# Side-chain changes in a nanobody directed at pyridoxamine 5'-phosphate oxidase

The target was a pyridoxamine 5'-phosphate oxidase from Microbacteriaceae, or possibly one domain of it. The site consisted mainly of strands and loops, with tryptophans lying among acidic and basic side chains.

Target sequence: MRHGWITTLRRDGSPRTSRVWFVESGGGIWLATAEANRKVADIRRDARSTFAIEGCHGAQAMTASIEPIDSELGVLASFKRDYDGWDAADSAVDGPRVLIRLTPASHVSL

Starting nanobody (VHH) sequence: EVQLQASGGGFVQPGGSLRLSCAASGSLSRLFMVGWFRQAPGKEREFVSAIMSRRSGISYYADSVKGRFTISRDNSKNTVYLQMNSLRAEDTATYYCAPPTHSDDADDVPYWGQGTQVTVSS

In silico complex, binder last:
């Protein structure tokens, strides 16, 4: 089981940092979280984000997008494999869930 | 929803020990994991420890409590325990058990029950 740190932007531009479970798949980083959680609202408002894998140096600039929970069955399978059988789509406790896809930011200043 | 009720708080001297209980209203195995969180006056709730409630029983801890606190479960009693040893004044807080669902972040906890007060004072 691994943790990472996602930073999203509040309405006033200040950072919100959360310690999350994640998997790597298809060249991206994926989280699963309840749709009602504040980081989802942050990302829908502003896709700019950072991600840092715990135990590694430095955060990386990312673009975040919200995807339907069932849009990537391979991602759900990876969560089940890597997180002790965790069903990332289970809505019984915290309601409907979504995927967050993180990809490296496309803007490079030169 | 499975309700979680924390109990077993009290007054204890520095260096002392206390065991908290978290009783589930239904089968503990219906929750993926159970966590302990705490809130000192004027501070935000913070993660203390969590345990997988279904399969492996894997557990983990906040750095501030590693080596002093031990989380365990008894599925036959639908109960999770927090053994707190070598208690310090900074451990004084209201302790809550809750079902973190995809992280150990207090902001992602869907609901909170009543807490139990732990006071470490000489």
């Amino acid at each position: 089981m691994r943790h990472g740190w996602i930073t999203t932007l509040r309405r006033d531009g200040s950072p919100r940092t959360s310690r999350v479970w994640f998997v790597e798949s298809g060249g991206g980083i994926w989280l699963a979280t309840a749709e009602a959680n504040r980081k989802v609202a942050d990302i829908r408002r502003d896709a700019r984000s950072t991600f840092a894998i715990e135990g590694c140096h430095g955060a990386q600039a990312m673009t975040a997008s919200i995807e339907p929970i069932d849009s990537e069955l391979g991602v759900l399978a990876s969560f089940k494999r890597d997180y002790d059988g965790w069903d990332a789509a289970d809505s019984a406790v915290d309601g409907p869930r979504v995927l967050i896809r993180l990809t490296p930011a496309s803007h490079v200043s030169l | 929803e499975v309700q979680l009720q924390a109990s077993g708080g009290g007054f204890v001297q520095p260096g002392g020990s206390l065991r908290l209980s978290c009783a589930a209203s239904g089968s503990l195995s219906r929750l993926f994991m159970v966590g302990w969180f705490r809130q000192a006056p004027g501070k935000e709730r913070e993660f203390v420890s969590a345990i997988m409630s279904r399969r492996s029983g894997i557990s983990y801890y906040a750095d501030s409590v590693k080596g002093r606190f031990t989380i365990s479960r008894d599925n036959s009693k639908n109960t999770v325990y927090l053994q707190m040893n070598s208690l310090r004044a900074e451990d004084t807080a209201t302790y809550y058990c809750a079902p973190p669902t995809h992280s150990d972040d207090a902001d992602d906890v869907p609901y909170w029950g009543q807490g139990t007060q732990v006071t470490v004072s000489s």

Residues are numbered sequentially along each chain, without an antibody scheme. All structures and shifts in binding were computed, and none was measured.

Initially, the binder's CDR1 lay against target Trp21 and Trp86, CDR2 met target Met1 and Asp84, and CDR3 reached target Arg19, Thr33, Lys39 and Asp94. Each mutant was built on, and compared with, the best design so far, called the incumbent.

## P100I

After P100I, the predicted affinity for the target was higher. Pro100 in CDR3 had made no lasting contact, whereas isoleucine rested against target Trp21, and binder His102 also gained contact with target Ala34. Covering the indole with a branched hydrocarbon plausibly explained the gain. The change was carried forward.

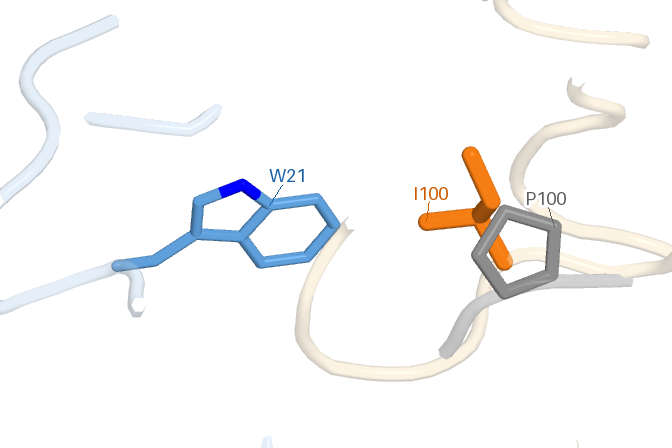
P100I beside target Trp21, with the old side chain in gray, the new one in orange and the target in blue. The close-ups each come from a single predicted structure, whose polar contacts are dashed; only those that persist from model to model count as bonds in the text.

## S103Y

Computed against the incumbent, S103Y was strongly negative for binding. Ser103 in CDR3 had only grazed target Arg19, Val20 and Trp21, and the tyrosine mutant could not be placed reliably. There may have been too little room for a ring beside this stretch of the target.

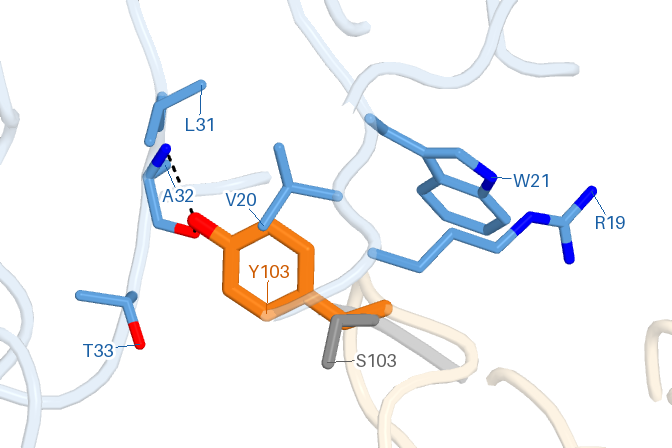
S103Y with target Arg19, Val20, Trp21 and Leu31 to Thr33.

## S56K

When introduced into this binder, S56K had essentially no effect on predicted binding and was not kept. Ser56 in CDR2 had hydrogen-bonded to target Asp84, while lysine found no stable partner despite its complementary charge. The serine's bond therefore appeared dispensable.

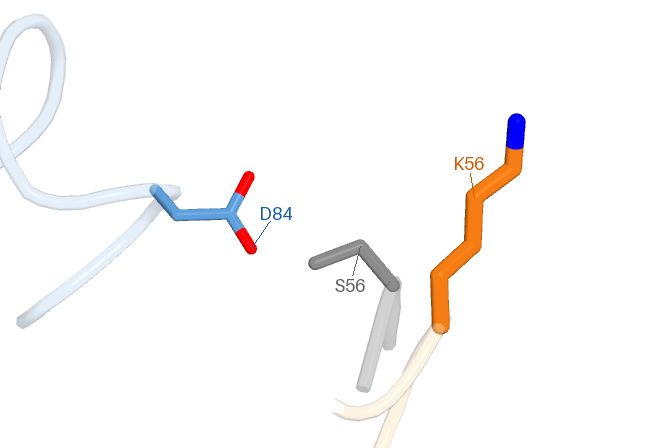
S56K with target Asp84.

## R55F

With R55F, the design was predicted to rank below the incumbent as a binder. Arg55 in CDR2 had brushed target Asp84 and Gly85, and phenylalanine kept only a marginal contact with Asp84. A longer-range attraction to that carboxylate may have been lost.

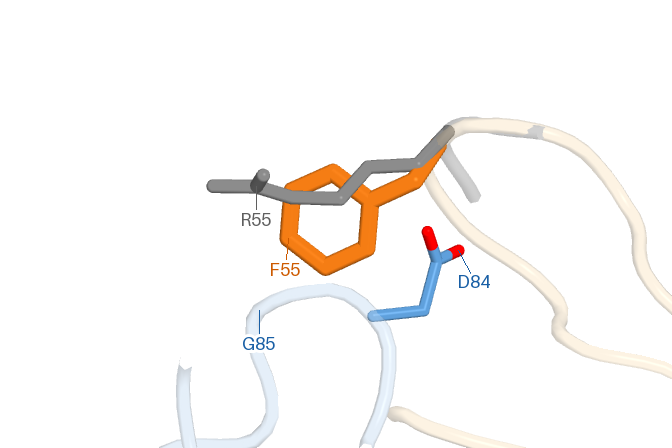
R55F with target Asp84 and Gly85.

## R55M

R55M in the binder was expected to lower affinity. Methionine did not maintain even the arginine's light contacts with target Asp84 and Gly85. Both a flexible and an aromatic neutral replacement had now fared worse, consistent with a role for the positive charge.

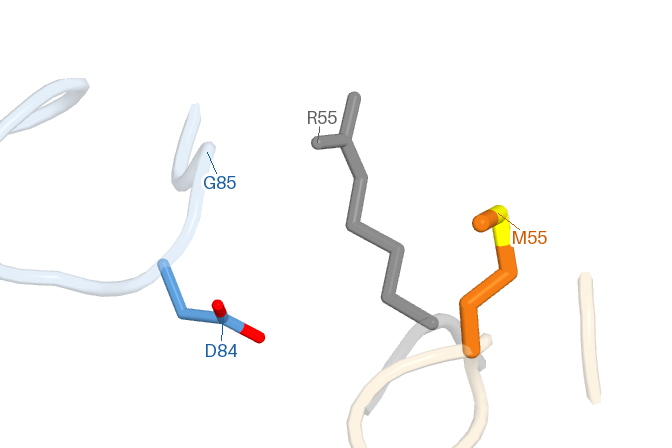
R55M with target Asp84 and Gly85.

## D104T

For the binder carrying D104T, the modelled association was disfavored relative to the incumbent. Asp104 in CDR3 had formed a salt bridge with target Arg19 and a hydrogen bond to target His3. Threonine offered only a hydrogen bond to Arg19, probably a poor substitute for the charge pair.

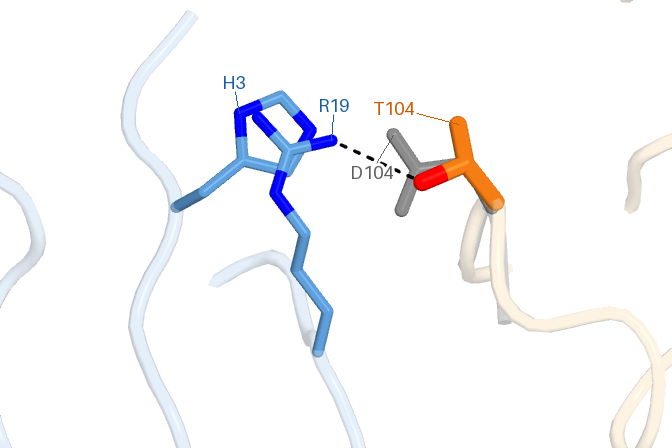
D104T with target His3 and Arg19.

## D107N

After D107N, the computed affinity was about the same, and the incumbent stayed. Asp107 in CDR3 had formed a salt bridge with target Arg38, whereas asparagine merely skimmed target Asn37. Either the bridge contributed little, or a new hydrogen bond from binder Ser103 to the backbone of target Arg19 offset its loss.

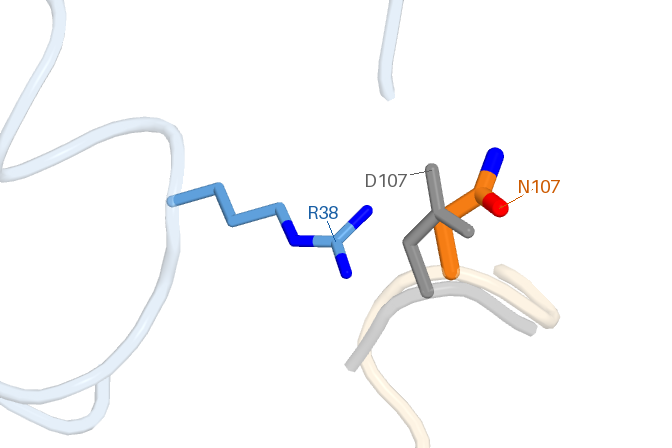
D107N with target Arg38.

## F32N+T101S

The computed outcome of F32N+T101S was negative for binding. In CDR1, Asn32 still met target Trp21 and Trp86, but with a smaller, polar side chain. In CDR3, Ser101 kept the hydrogen bond to target Asp94 but lacked threonine's packing against target Val93 and Asp94 and its backbone bond to Trp86. Reduced nonpolar contact at either position could have been responsible.

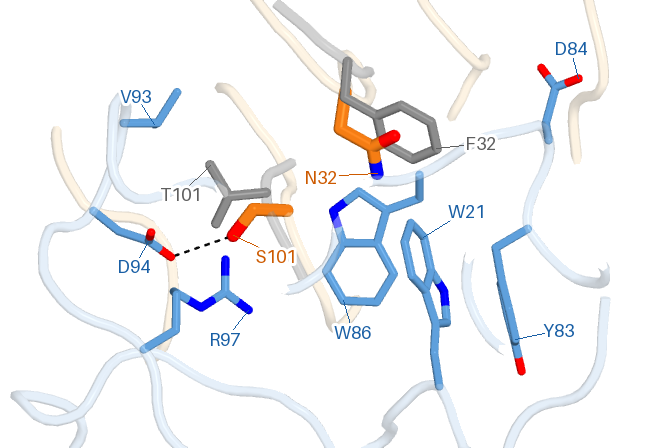
F32N+T101S with target residues including Trp21, Trp86, Val93 and Asp94.

## S103R

When introduced into this binder, S103R severely impaired predicted binding. Serine had sat lightly against target Arg19 to Trp21, but arginine yielded no trustworthy arrangement of the complex. Repulsion from Arg19 was possible, although the similar result with neutral tyrosine pointed to size.

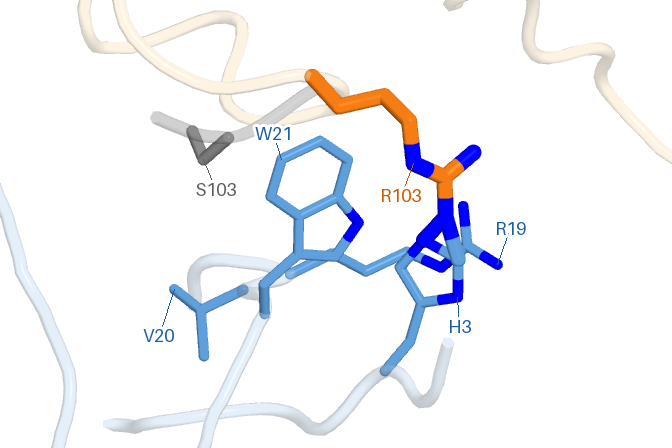
S103R with target His3, Arg19, Val20 and Trp21.

## S103K

With S103K, the design was predicted to rank far below the incumbent as a binder. Its placement was again too uncertain for new contacts to be read. The shared behavior of tyrosine, arginine and lysine suggested that binder position 103 needed a small residue.

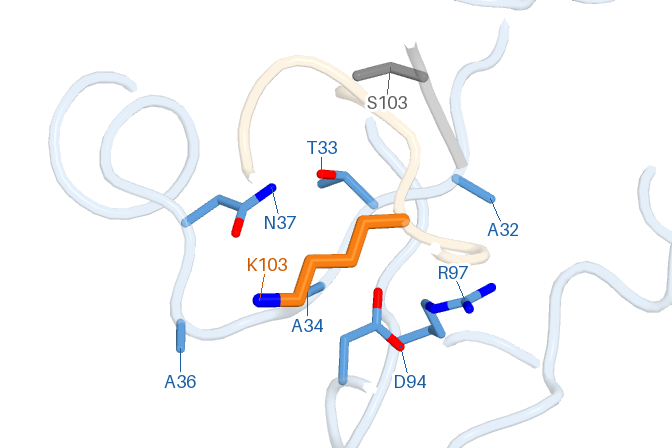
S103K, with the mutant laid onto the earlier design's pose, near target residues including Thr33, Asn37, Asp94 and Arg97.

## I58V+H102P

I58V+H102P was expected to lower affinity sharply. His102 in CDR3 had lain against target Ala32 to Ala34 and Trp86, hydrogen-bonding to target Thr33, Asn37 and Asp94. Proline contacted only target Trp21 and Trp86, while position 58 in CDR2 moved from target Asp84 to Met1. The whole binder shifted, and its Ile100 left Trp21. Proline may have distorted the loop, but the changes were not tested separately.

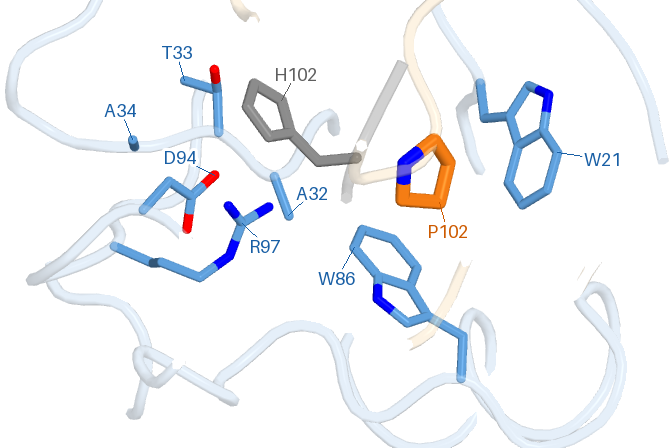
H102P with target residues including Trp21, Thr33, Trp86 and Asp94.

## M33L+D104S

For the binder carrying M33L+D104S, the predicted association was less favorable than for the incumbent. Leu33 in CDR1 kept methionine's contact with target Trp21 but lost target Met1. Ser104 only grazed target Arg19, with neither the salt bridge nor the bond to target His3. This echoed D104T, though M33L may also have contributed.

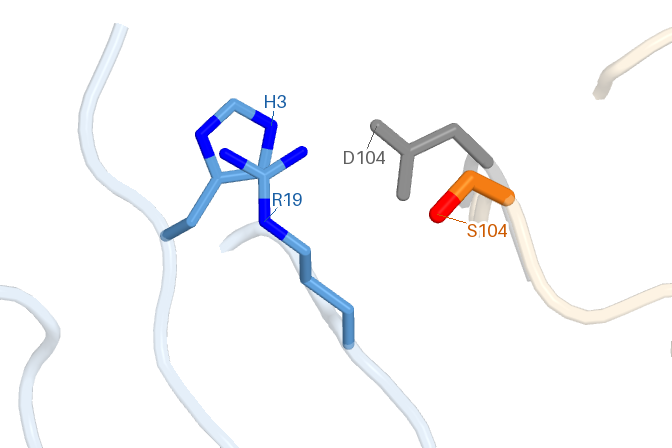
D104S with target His3 and Arg19.

## D104R

After D104R, the predicted affinity was much lower. The salt bridge gave way to a positive side chain close to target Arg19, and binder Asp105 lost contact with target Ser18. Repulsion probably explained why arginine cost more than threonine had.

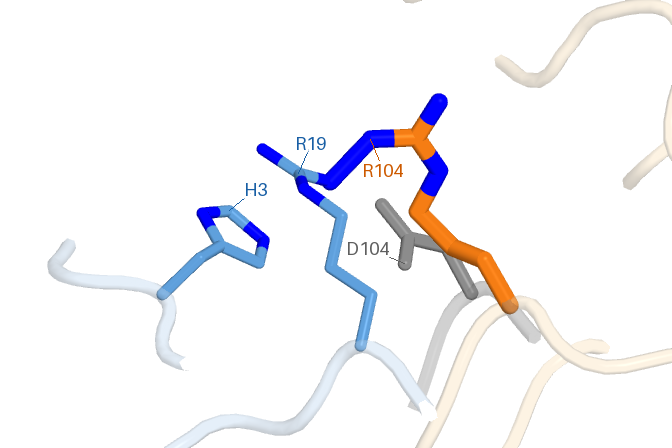
D104R with target His3 and Arg19.

## H102F

Computed against the incumbent, H102F was positive for binding. Histidine's hydrogen bonds disappeared, and the phenyl ring settled among the target's Val20, Leu31, Thr33, Asn37, Lys39 and Ile100. Binder Asp104 also gained a backbone-to-backbone bond with target Arg19. This partly nonpolar pocket seemed to reward a hydrophobic ring more than polar bonding. The mutant became the incumbent.

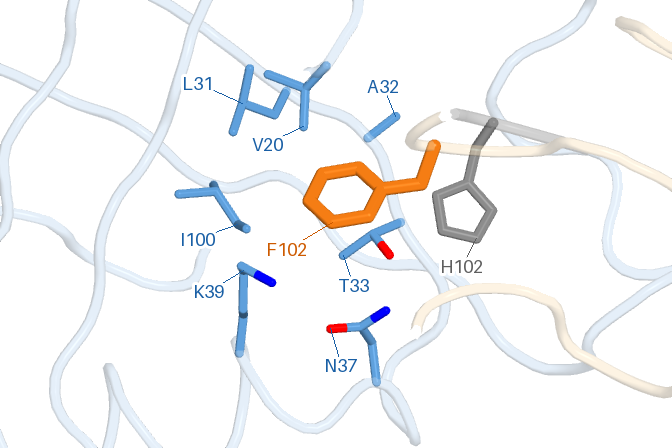
H102F with target Val20, Leu31, Ala32, Thr33, Asn37, Lys39 and Ile100.

## M52N+S56G

When introduced into this binder, M52N+S56G improved predicted binding. Met52 in CDR2 had leaned on target Met1 and Asp84, whereas asparagine hydrogen-bonded to both the backbone and side chain of Asp84. Gly56 gave up serine's bonds to that residue, but the backbone of binder Ile58 now bonded to it. The rearranged network may have suited the aspartate better, although neither change was isolated. Both were carried forward.

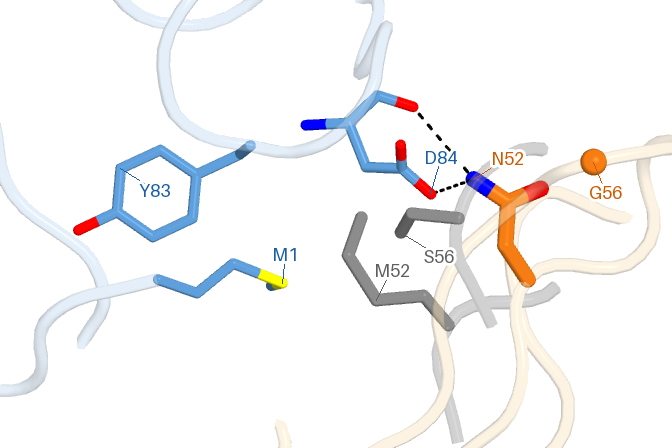
M52N+S56G with target Met1, Tyr83 and Asp84.

## F32L

With F32L, the design ranked far below the incumbent in predicted binding. Like phenylalanine, leucine contacted target Trp21 and Trp86, and it added target Tyr83. However, binder Asn52 lost its bond to the backbone of target Asp84, and binder Ile58 lost its own bond to that residue. The ring may have helped seat the neighboring CDR2.

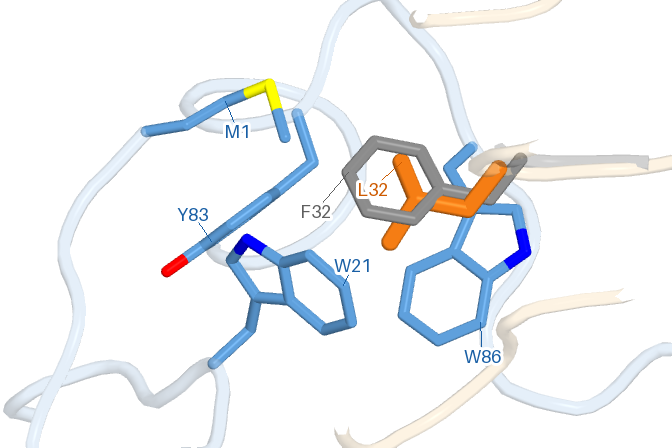
F32L, with the old binder laid onto the new pose, near target Met1, Trp21, Tyr83 and Trp86.

## F32V

F32V in the binder was expected to lower affinity greatly. The shorter valine reached target Trp86 but no longer Trp21, and binder Asn52 again lost its bond to the backbone of target Asp84. Together with leucine, this suggested that hydrophobicity alone could not replace phenylalanine's broad aromatic face.

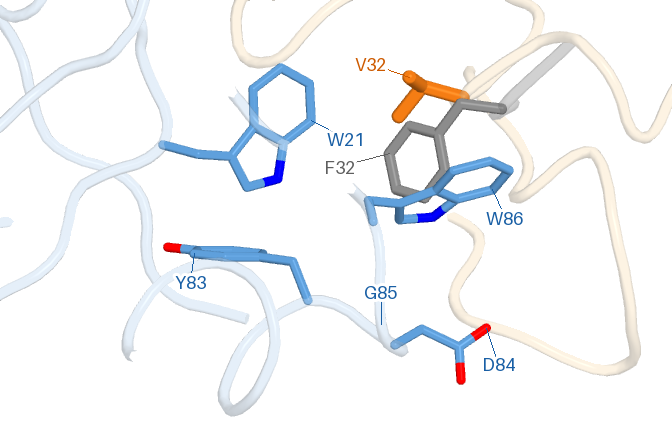
F32V with target Trp21 and Tyr83 to Trp86.

## D104G

For the binder carrying D104G, the modelled association was strongly disfavored. Glycine retained none of aspartate's interactions with target His3 and Arg19, and binder Ile58 lost contact with target Met1. Added loop flexibility may have compounded the missing charge.

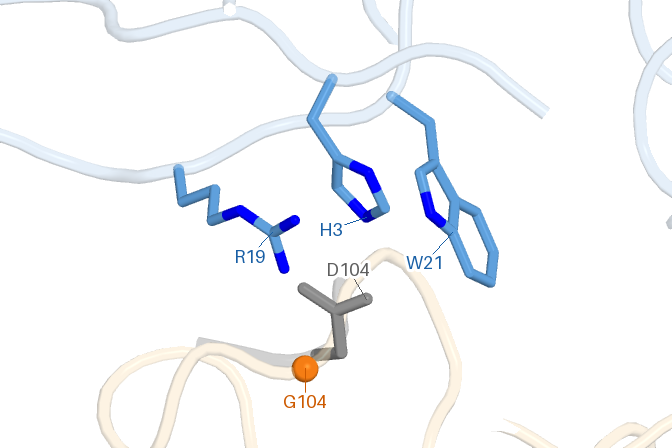
D104G with target His3, Arg19 and Trp21.

## G57R

After G57R, the predicted affinity was about the same, and the change was not adopted. Both glycine and arginine at this CDR2 position made only glancing contact with target Asp84, and no salt bridge formed. Several CDR3 contacts were exchanged without evident net effect.

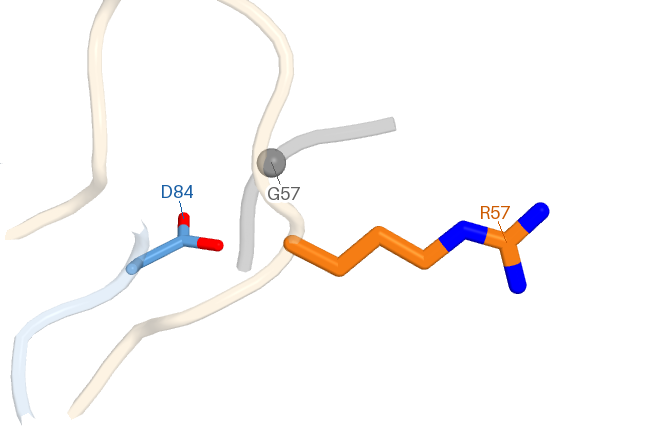
G57R with target Asp84.

## M52N+S56G+P100I+H102F

The best design overall carried M52N+S56G+P100I+H102F. It ranked far above the starting nanobody in predicted binding, and its interface was modelled with confidence.

Final sequence: EVQLQASGGGFVQPGGSLRLSCAASGSLSRLFMVGWFRQAPGKEREFVSAINSRRGGISYYADSVKGRFTISRDNSKNTVYLQMNSLRAEDTATYYCAPITFSDDADDVPYWGQGTQVTVSS

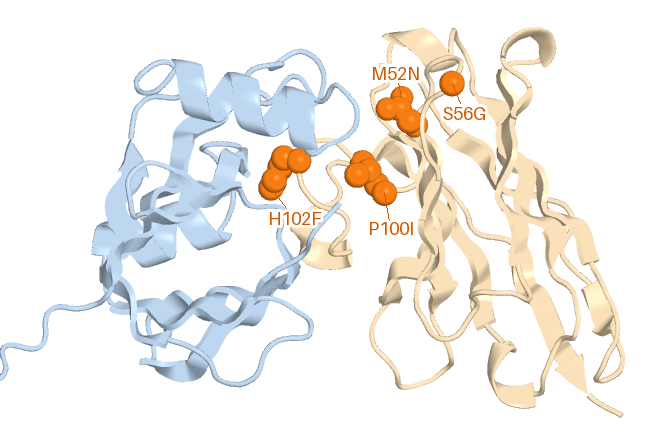
The final complex, with the target in pale blue, the binder in pale orange and side chains differing from the start as orange spheres.

## What the predictions favored

The predictions favored a hydrophobic center on the binder: aromatic Phe32 against target Trp21 and Trp86, aliphatic Ile100 on Trp21, and Phe102, which finally lay among target Thr33, Ala34, Asn37, Trp86, Asp94 and Arg97. Around it, they favored an acidic binder residue at 104 facing target Arg19 and His3, a small serine at 103, and Asn52 paired with Gly56 near target Asp84. Binder Met33, Thr101 and Asp108 also held contacts, but their individual contributions were not tested.

On the binder, the changes to avoid were bulky residues at 103, neutral or positive residues at 104, smaller nonaromatic residues at 32, hydrophobic replacements for Arg55 and possibly proline at 102. Extra positive charge at 56 or 57 brought no predicted benefit, so proximity to an acidic target residue was not enough to make a basic side chain useful.